# Mutations in a minibinder against an OsmC family peroxiredoxin

The target is a bacterial OsmC family peroxiredoxin.

Target sequence: MTGTFGGALEARDVDASGGRLTAEVEGEVEVEDGVLVLRRIRVRYRLQAGPEQEEVIARVHGFHARYCPVYRSLSPAIEITTGYELVGP

Starting binder sequence: GTITFTIRVIQASHNRYLLSGRAVDDDGRVVAELPLVVFPGGPPPPKVPDLPDDEFERVMRKYFRENPYADYDFIFLLELLKKMQQ

Structure prediction before any mutation:
Amino acid sequence: MTGTFGGALEARDVDASGGRLTAEVEGEVEVEDGVLVLRRIRVRYRLQAGPEQEEVIARVHGFHARYCPVYRSLSPAIEITTGYELVGP
Amino acid sequence: GTITFTIRVIQASHNRYLLSGRAVDDDGRVVAELPLVVFPGGPPPPKVPDLPDDEFERVMRKYFRENPYADYDFIFLLELLKKMQQ
Repeated sequence: MTGTFGGALEARDVDASGGRLTAEVEGEVEVEDGVLVLRRIRVRYRLQAGPEQEEVIARVHGFHARYCPVYRSLSPAIEITTGYELVGP
Repeated sequence: GTITFTIRVIQASHNRYLLSGRAVDDDGRVVAELPLVVFPGGPPPPKVPDLPDDEFERVMRKYFRENPYADYDFIFLLELLKKMQQ
């Protein structure tokens, strides 16, 4: 997910290199009959970028999951959500 | 019970991918922890800022199919899950 977002940002000339893009991922695993079951994943991105790039960033964020094989494979069974926050350049 | 995990992605680019993670049970005990891990990278993504969204998506699907570093979050999560079972 994060690599997909970062790669798509770079392709649209938004610099995501050198730690400018980071993510905090949280998730919940339930134990069913001694088996670990992954239930929810929440991704919160942080990106160092100015407001002049926000329209492009929002568009890339809105569709980056479709390029992600992991998201496409897991999202039918696992609740996966993403959001982002811009921090100053 | 429930195990809650966190993963920090510090860098996530074609040439450097750095992550760390931990998991805690519902008593607050750490049941798994992975240190910072660096994955090897590949070629940079294409620069196509002017492509319409549908063609952009086609180009990016091809790039990530050929350069699967986008899956490194999942590989890392699988390792973290494996540690939770110990």

All structures and binding outcomes here are computed predictions, not measurements.

## The first helix and the paired strand

The first variant combines F to A at position 56 with L to R at position 77, and its estimated affinity is far below that of the starting design. Binder F56 originally rests against target A8, A11, R12, F63 and Y67, while binder L77 grazes target L38 and I41. The variant cannot be placed reliably on the target. Both the lost aromatic ring and the new charge near hydrophobic residues are plausible causes.

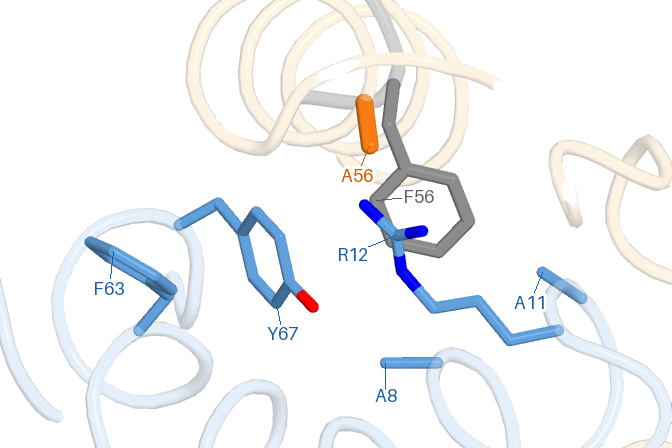
F to A at position 56, with the old side chain gray, the new one orange, and target A8, A11, R12, F63 and Y67 blue. Throughout, dashed lines are the polar contacts of just the one model drawn; the text counts only contacts that most of the models share.

With V to Q at position 9 and Y to G at position 69, the binder likely ranks alongside the working design, still the starting sequence. Binder Q9 keeps its contacts with target A23 and trades packing against target T2 for a hydrogen bond. Position 69 loses target G3, but new contacts at binder I10 and Q11 may compensate.

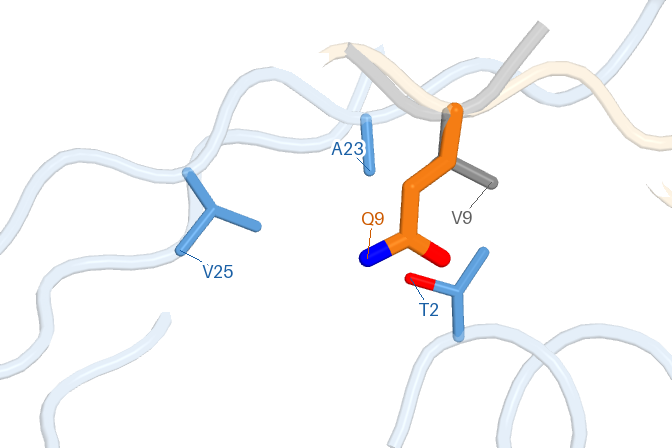
V to Q at position 9, with target T2, A23 and V25.

Pairing Y to G at position 69 with M to W at position 84 lowers predicted affinity. The contact with target G3 again disappears, and position 84 shifts from target V29 to L36. Since binder G69 is tolerated in the previous variant, the bulky tryptophan is the likelier cause, though it is not tested alone.

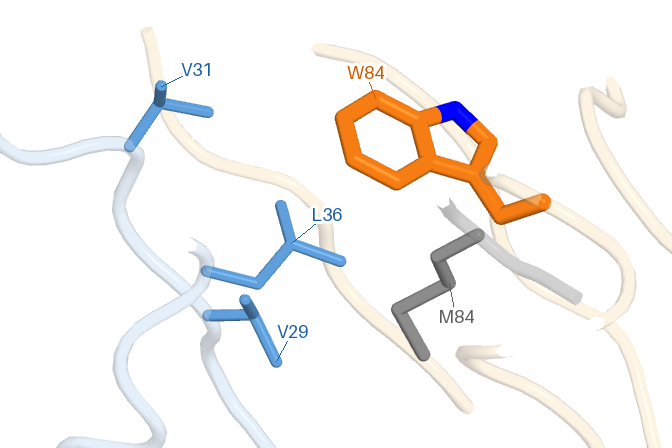
M to W at position 84, with target V29, V31 and L36.

The variant with G to I at position 1 and F to W at position 56 is expected to lose affinity. Binder I1 keeps the backbone hydrogen bond to target V31 and adds packing there. Binder W56 loses target F63, and nearby binder M60 loses target Y67, suggesting that the larger ring fits less well.

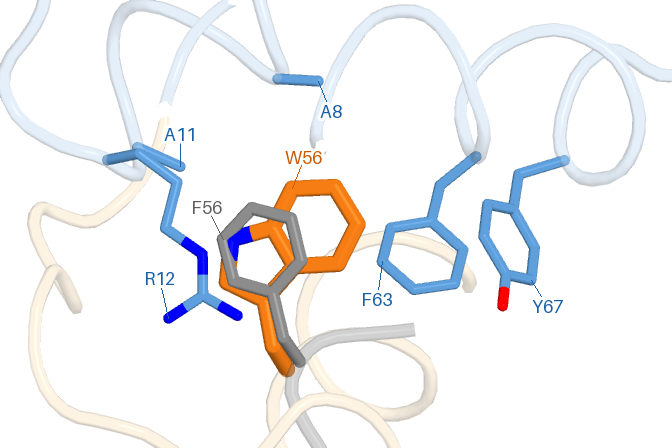
F to W at position 56, with target A8, A11, R12, F63 and Y67.

T to R at position 4 with A to E at position 12 counts as a predicted gain in binding. Position 4, which only brushed target G27, now forms a salt bridge with target E28. Position 12 exchanges packing against target T2 for a backbone hydrogen bond to target G18, and binder Q11 adds one to target G19. Charge pairing and longer strand pairing may both contribute. Both mutations enter the working design.

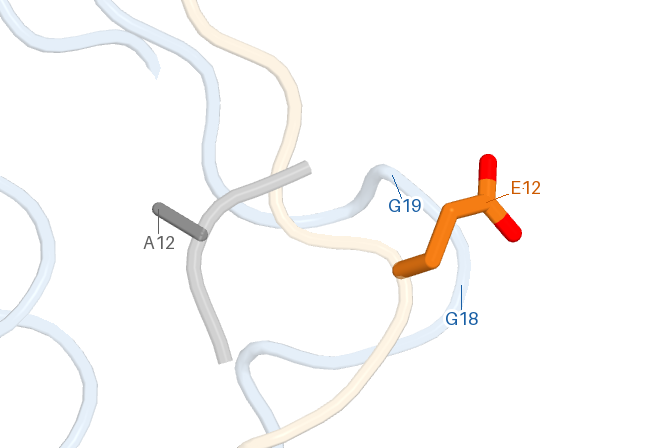
A to E at position 12, with the old binder laid onto the new pose beside target G18 and G19.

## The long loop, the second helix and the strand

V to D at position 48 with L to T at position 81 hurts predicted binding. Binder D48 retains the backbone hydrogen bond to target A11 but loses the one to target R12. Position 81, marginally in contact with target V29 and L36, now reaches only the latter. Either a disturbed loop or reduced hydrophobicity could be responsible.

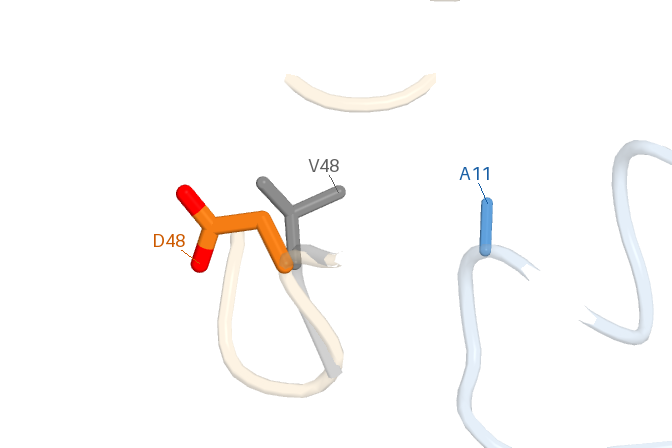
V to D at position 48, with target A11.

For V to I at position 9 with L to D at position 51, estimated affinity is lower than that of the working design. Binder I9 preserves the contacts with target T2 and A23. Binder positions 48, 49 and 51 all lose their backbone hydrogen bonds to target R12, which suggests that loop shape matters more than offering that arginine an opposite charge.

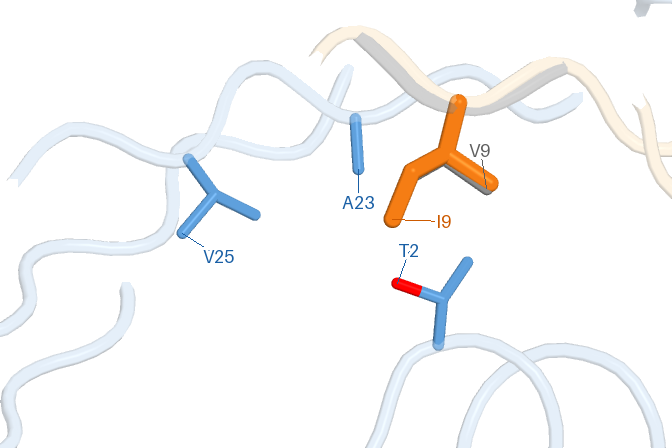
V to I at position 9, with target T2, A23 and V25.

With F to L at position 74 and L to M at position 81, predicted binding is level with the working design. The smaller binder L74 keeps target V70 but gives up target M1 and L74. Binder M81 turns a glancing contact with target V29 into packing, so the two hydrophobic changes may offset each other.

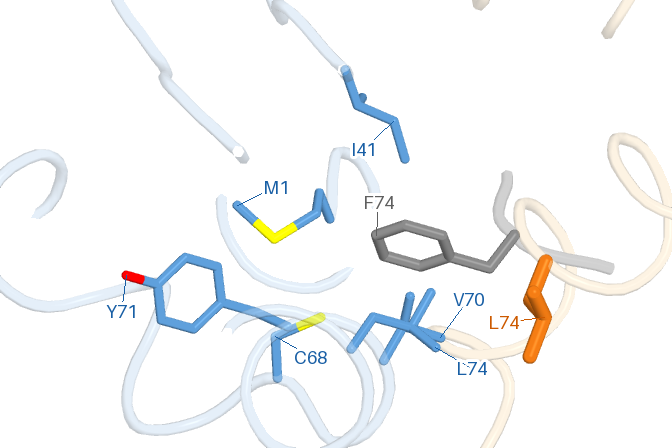
F to L at position 74, with target M1, I41, C68, V70, Y71 and L74.

The variant carrying T to K at position 6 and I to S at position 7 loses modelled affinity. Position 6 leaves target E24 for a salt bridge with target E26, and binder S7 keeps the backbone bond to target V25. However, binder G1 loses its bond to target V31 and binder V9 its packing against target A23. Replacing two β-branched residues, which favor strands, may loosen the pairing.

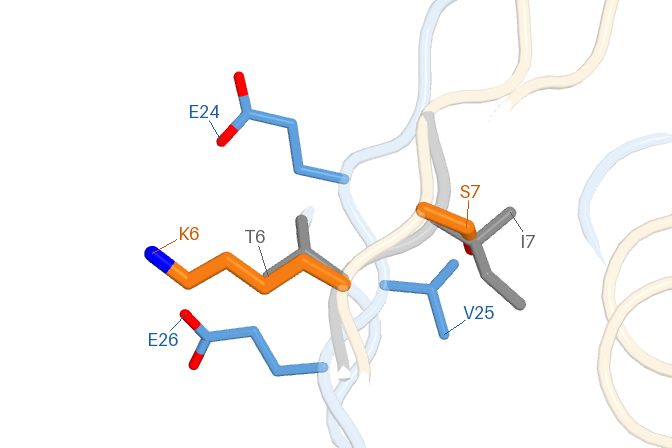
T to K at position 6 and I to S at position 7, with target E24, V25 and E26.

P to I at position 46 with D to Y at position 73 is expected to weaken binding. Position 46 stays peripheral, near target A11. Binder D73 hydrogen-bonds to the backbone of target M1 and T2 and to the latter's side chain, whereas binder Y73 lies against target V25. Losing this polar network is a plausible cause, although removing the proline may also alter the loop.

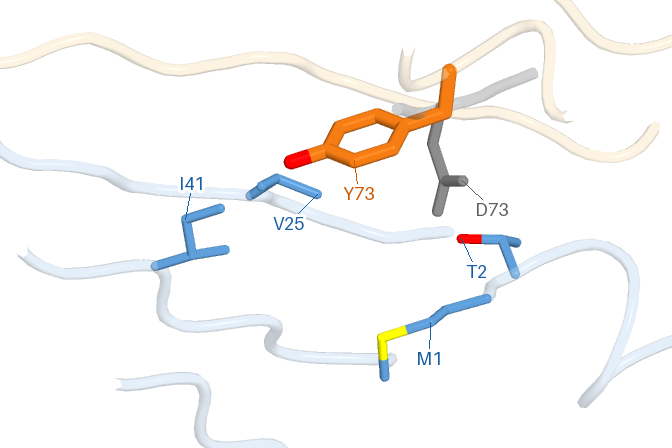
D to Y at position 73, with target M1, T2, V25 and I41.

Q to R at position 11 with V to T at position 37 rates as a predicted improvement. Binder R11 keeps the packing against target A16 and the backbone bonds to target G19 and L21. It adds a salt bridge to target E10, a hydrogen bond to the target A16 backbone, and packing against target G6, E10 and L21. Position 37 has no stable contact before or after, so the long, charged arginine is the likelier contributor, though not isolated. Both mutations are carried forward.

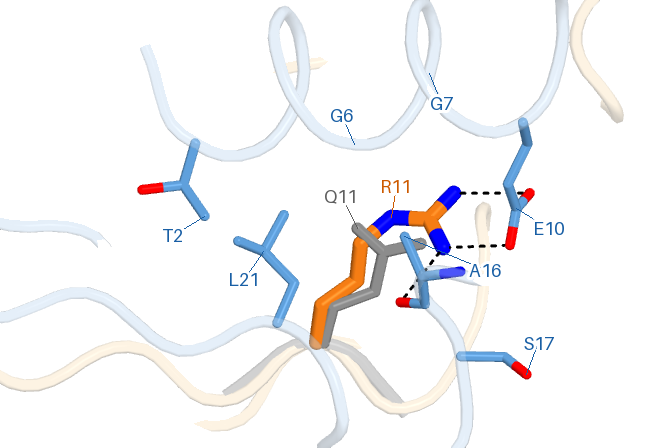
Q to R at position 11, with target residues including G6, E10, A16 and L21.

## The helices and the interface rim

A to H at position 70 with M to I at position 84 leaves predicted binding about the same. Binder H70, like the alanine, only skims target G3. Position 84 moves from target V29 to L36, apparently an even exchange of hydrophobic partners.

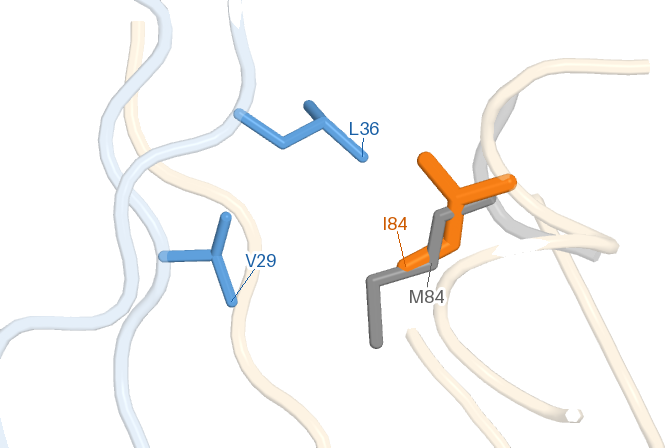
M to I at position 84, with target V29 and L36.

For F to I at position 56 with Q to N at position 85, estimated affinity falls below that of the working design. Binder I56 keeps target R12 but no longer reaches target A8 or A11. Binder N85 sits more closely against target L36 than the glutamine does, which seemingly cannot make up for the missing ring.

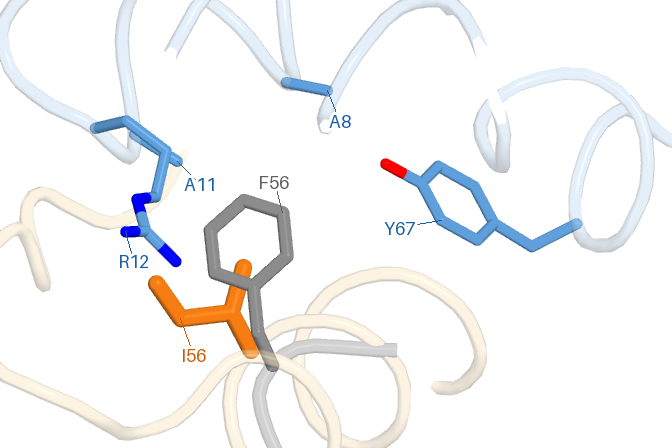
F to I at position 56, with target A8, A11, R12 and Y67.

With V to E at position 38 and M to I at position 84, the binder likely ranks alongside the working design. Neither residue at position 38 engages the target consistently. Binder I84 again swaps target V29 for L36, so that shift alone does not explain the earlier result with tryptophan.

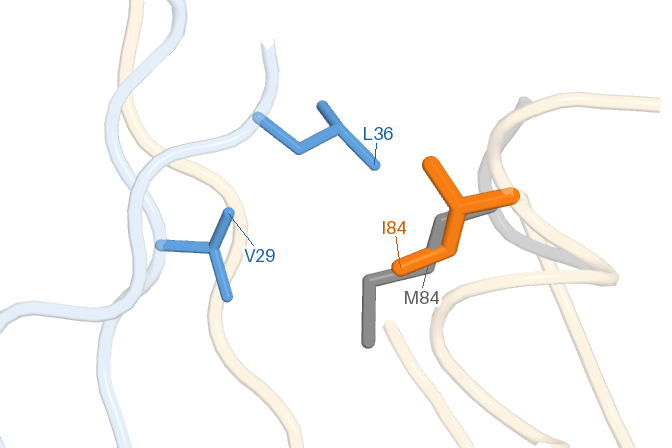
M to I at position 84, with target V29 and L36.

The variant with R to N at position 8 and L to H at position 19 keeps its predicted affinity. Binder N8 loses the salt bridge to target E24, suggesting that this pairing contributes little. Position 19 makes no lasting target contact in either form.

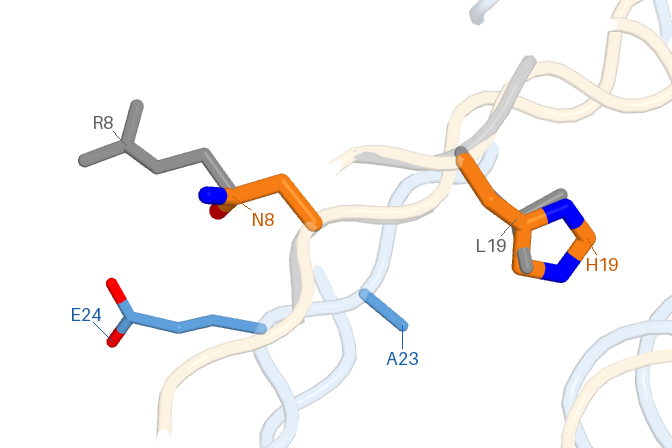
R to N at position 8 and L to H at position 19, with target A23 and E24.

R to N at position 8 with A to H at position 70 is expected to retain the working design's affinity. The salt bridge to target E24 is again lost. Binder H70 this time packs against target G3 and forms a backbone hydrogen bond with it, perhaps offset by binder F64 losing target G3 and P69.

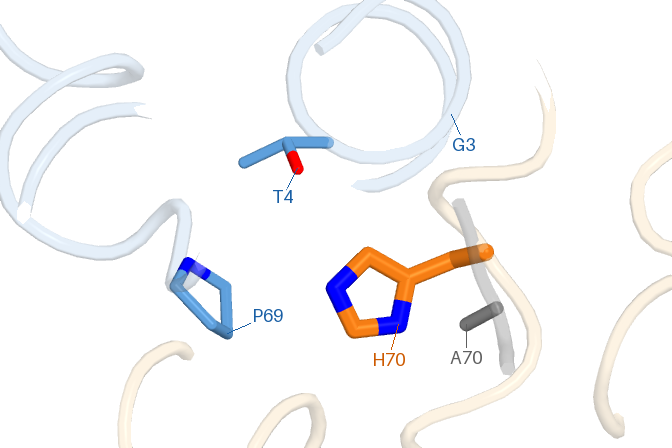
A to H at position 70, with target G3, T4 and P69.

## The whole interface

The best design carries T to R at position 4, Q to R at position 11, A to E at position 12 and V to T at position 37. It is predicted to bind better than the start, with a confidently modelled interface.

Final sequence: GTIRFTIRVIRESHNRYLLSGRAVDDDGRVVAELPLTVFPGGPPPPKVPDLPDDEFERVMRKYFRENPYADYDFIFLLELLKKMQQ

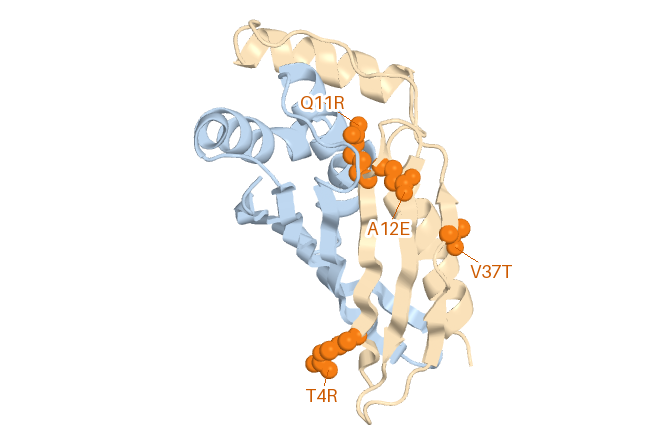
The final complex, with the target pale blue, the binder pale orange, and side chains that differ from the start as orange spheres.

The predictions favor a binder strand, positions 1 to 12, that pairs its backbone with the target between G18 and V31. They favor keeping hydrophobic F5 and β-branched T6 and I7 on this strand, with arginines at positions 4 and 11 facing target E28 and E10. Elsewhere they favor a loop whose backbone at positions 48, 49 and 51 holds target R12, phenylalanine at position 56 against target A8, A11 and R12, and aspartate at position 73 by the target's N-terminus.

Binder positions 8 and 70 appear tolerant, and positions 74 and 84 accept medium-sized hydrophobic residues. Although every mutation is tested in a pair, the predictions argue against smaller or larger side chains at position 56, aspartate at 48 or 51, tyrosine at 73 and tryptophan at 84.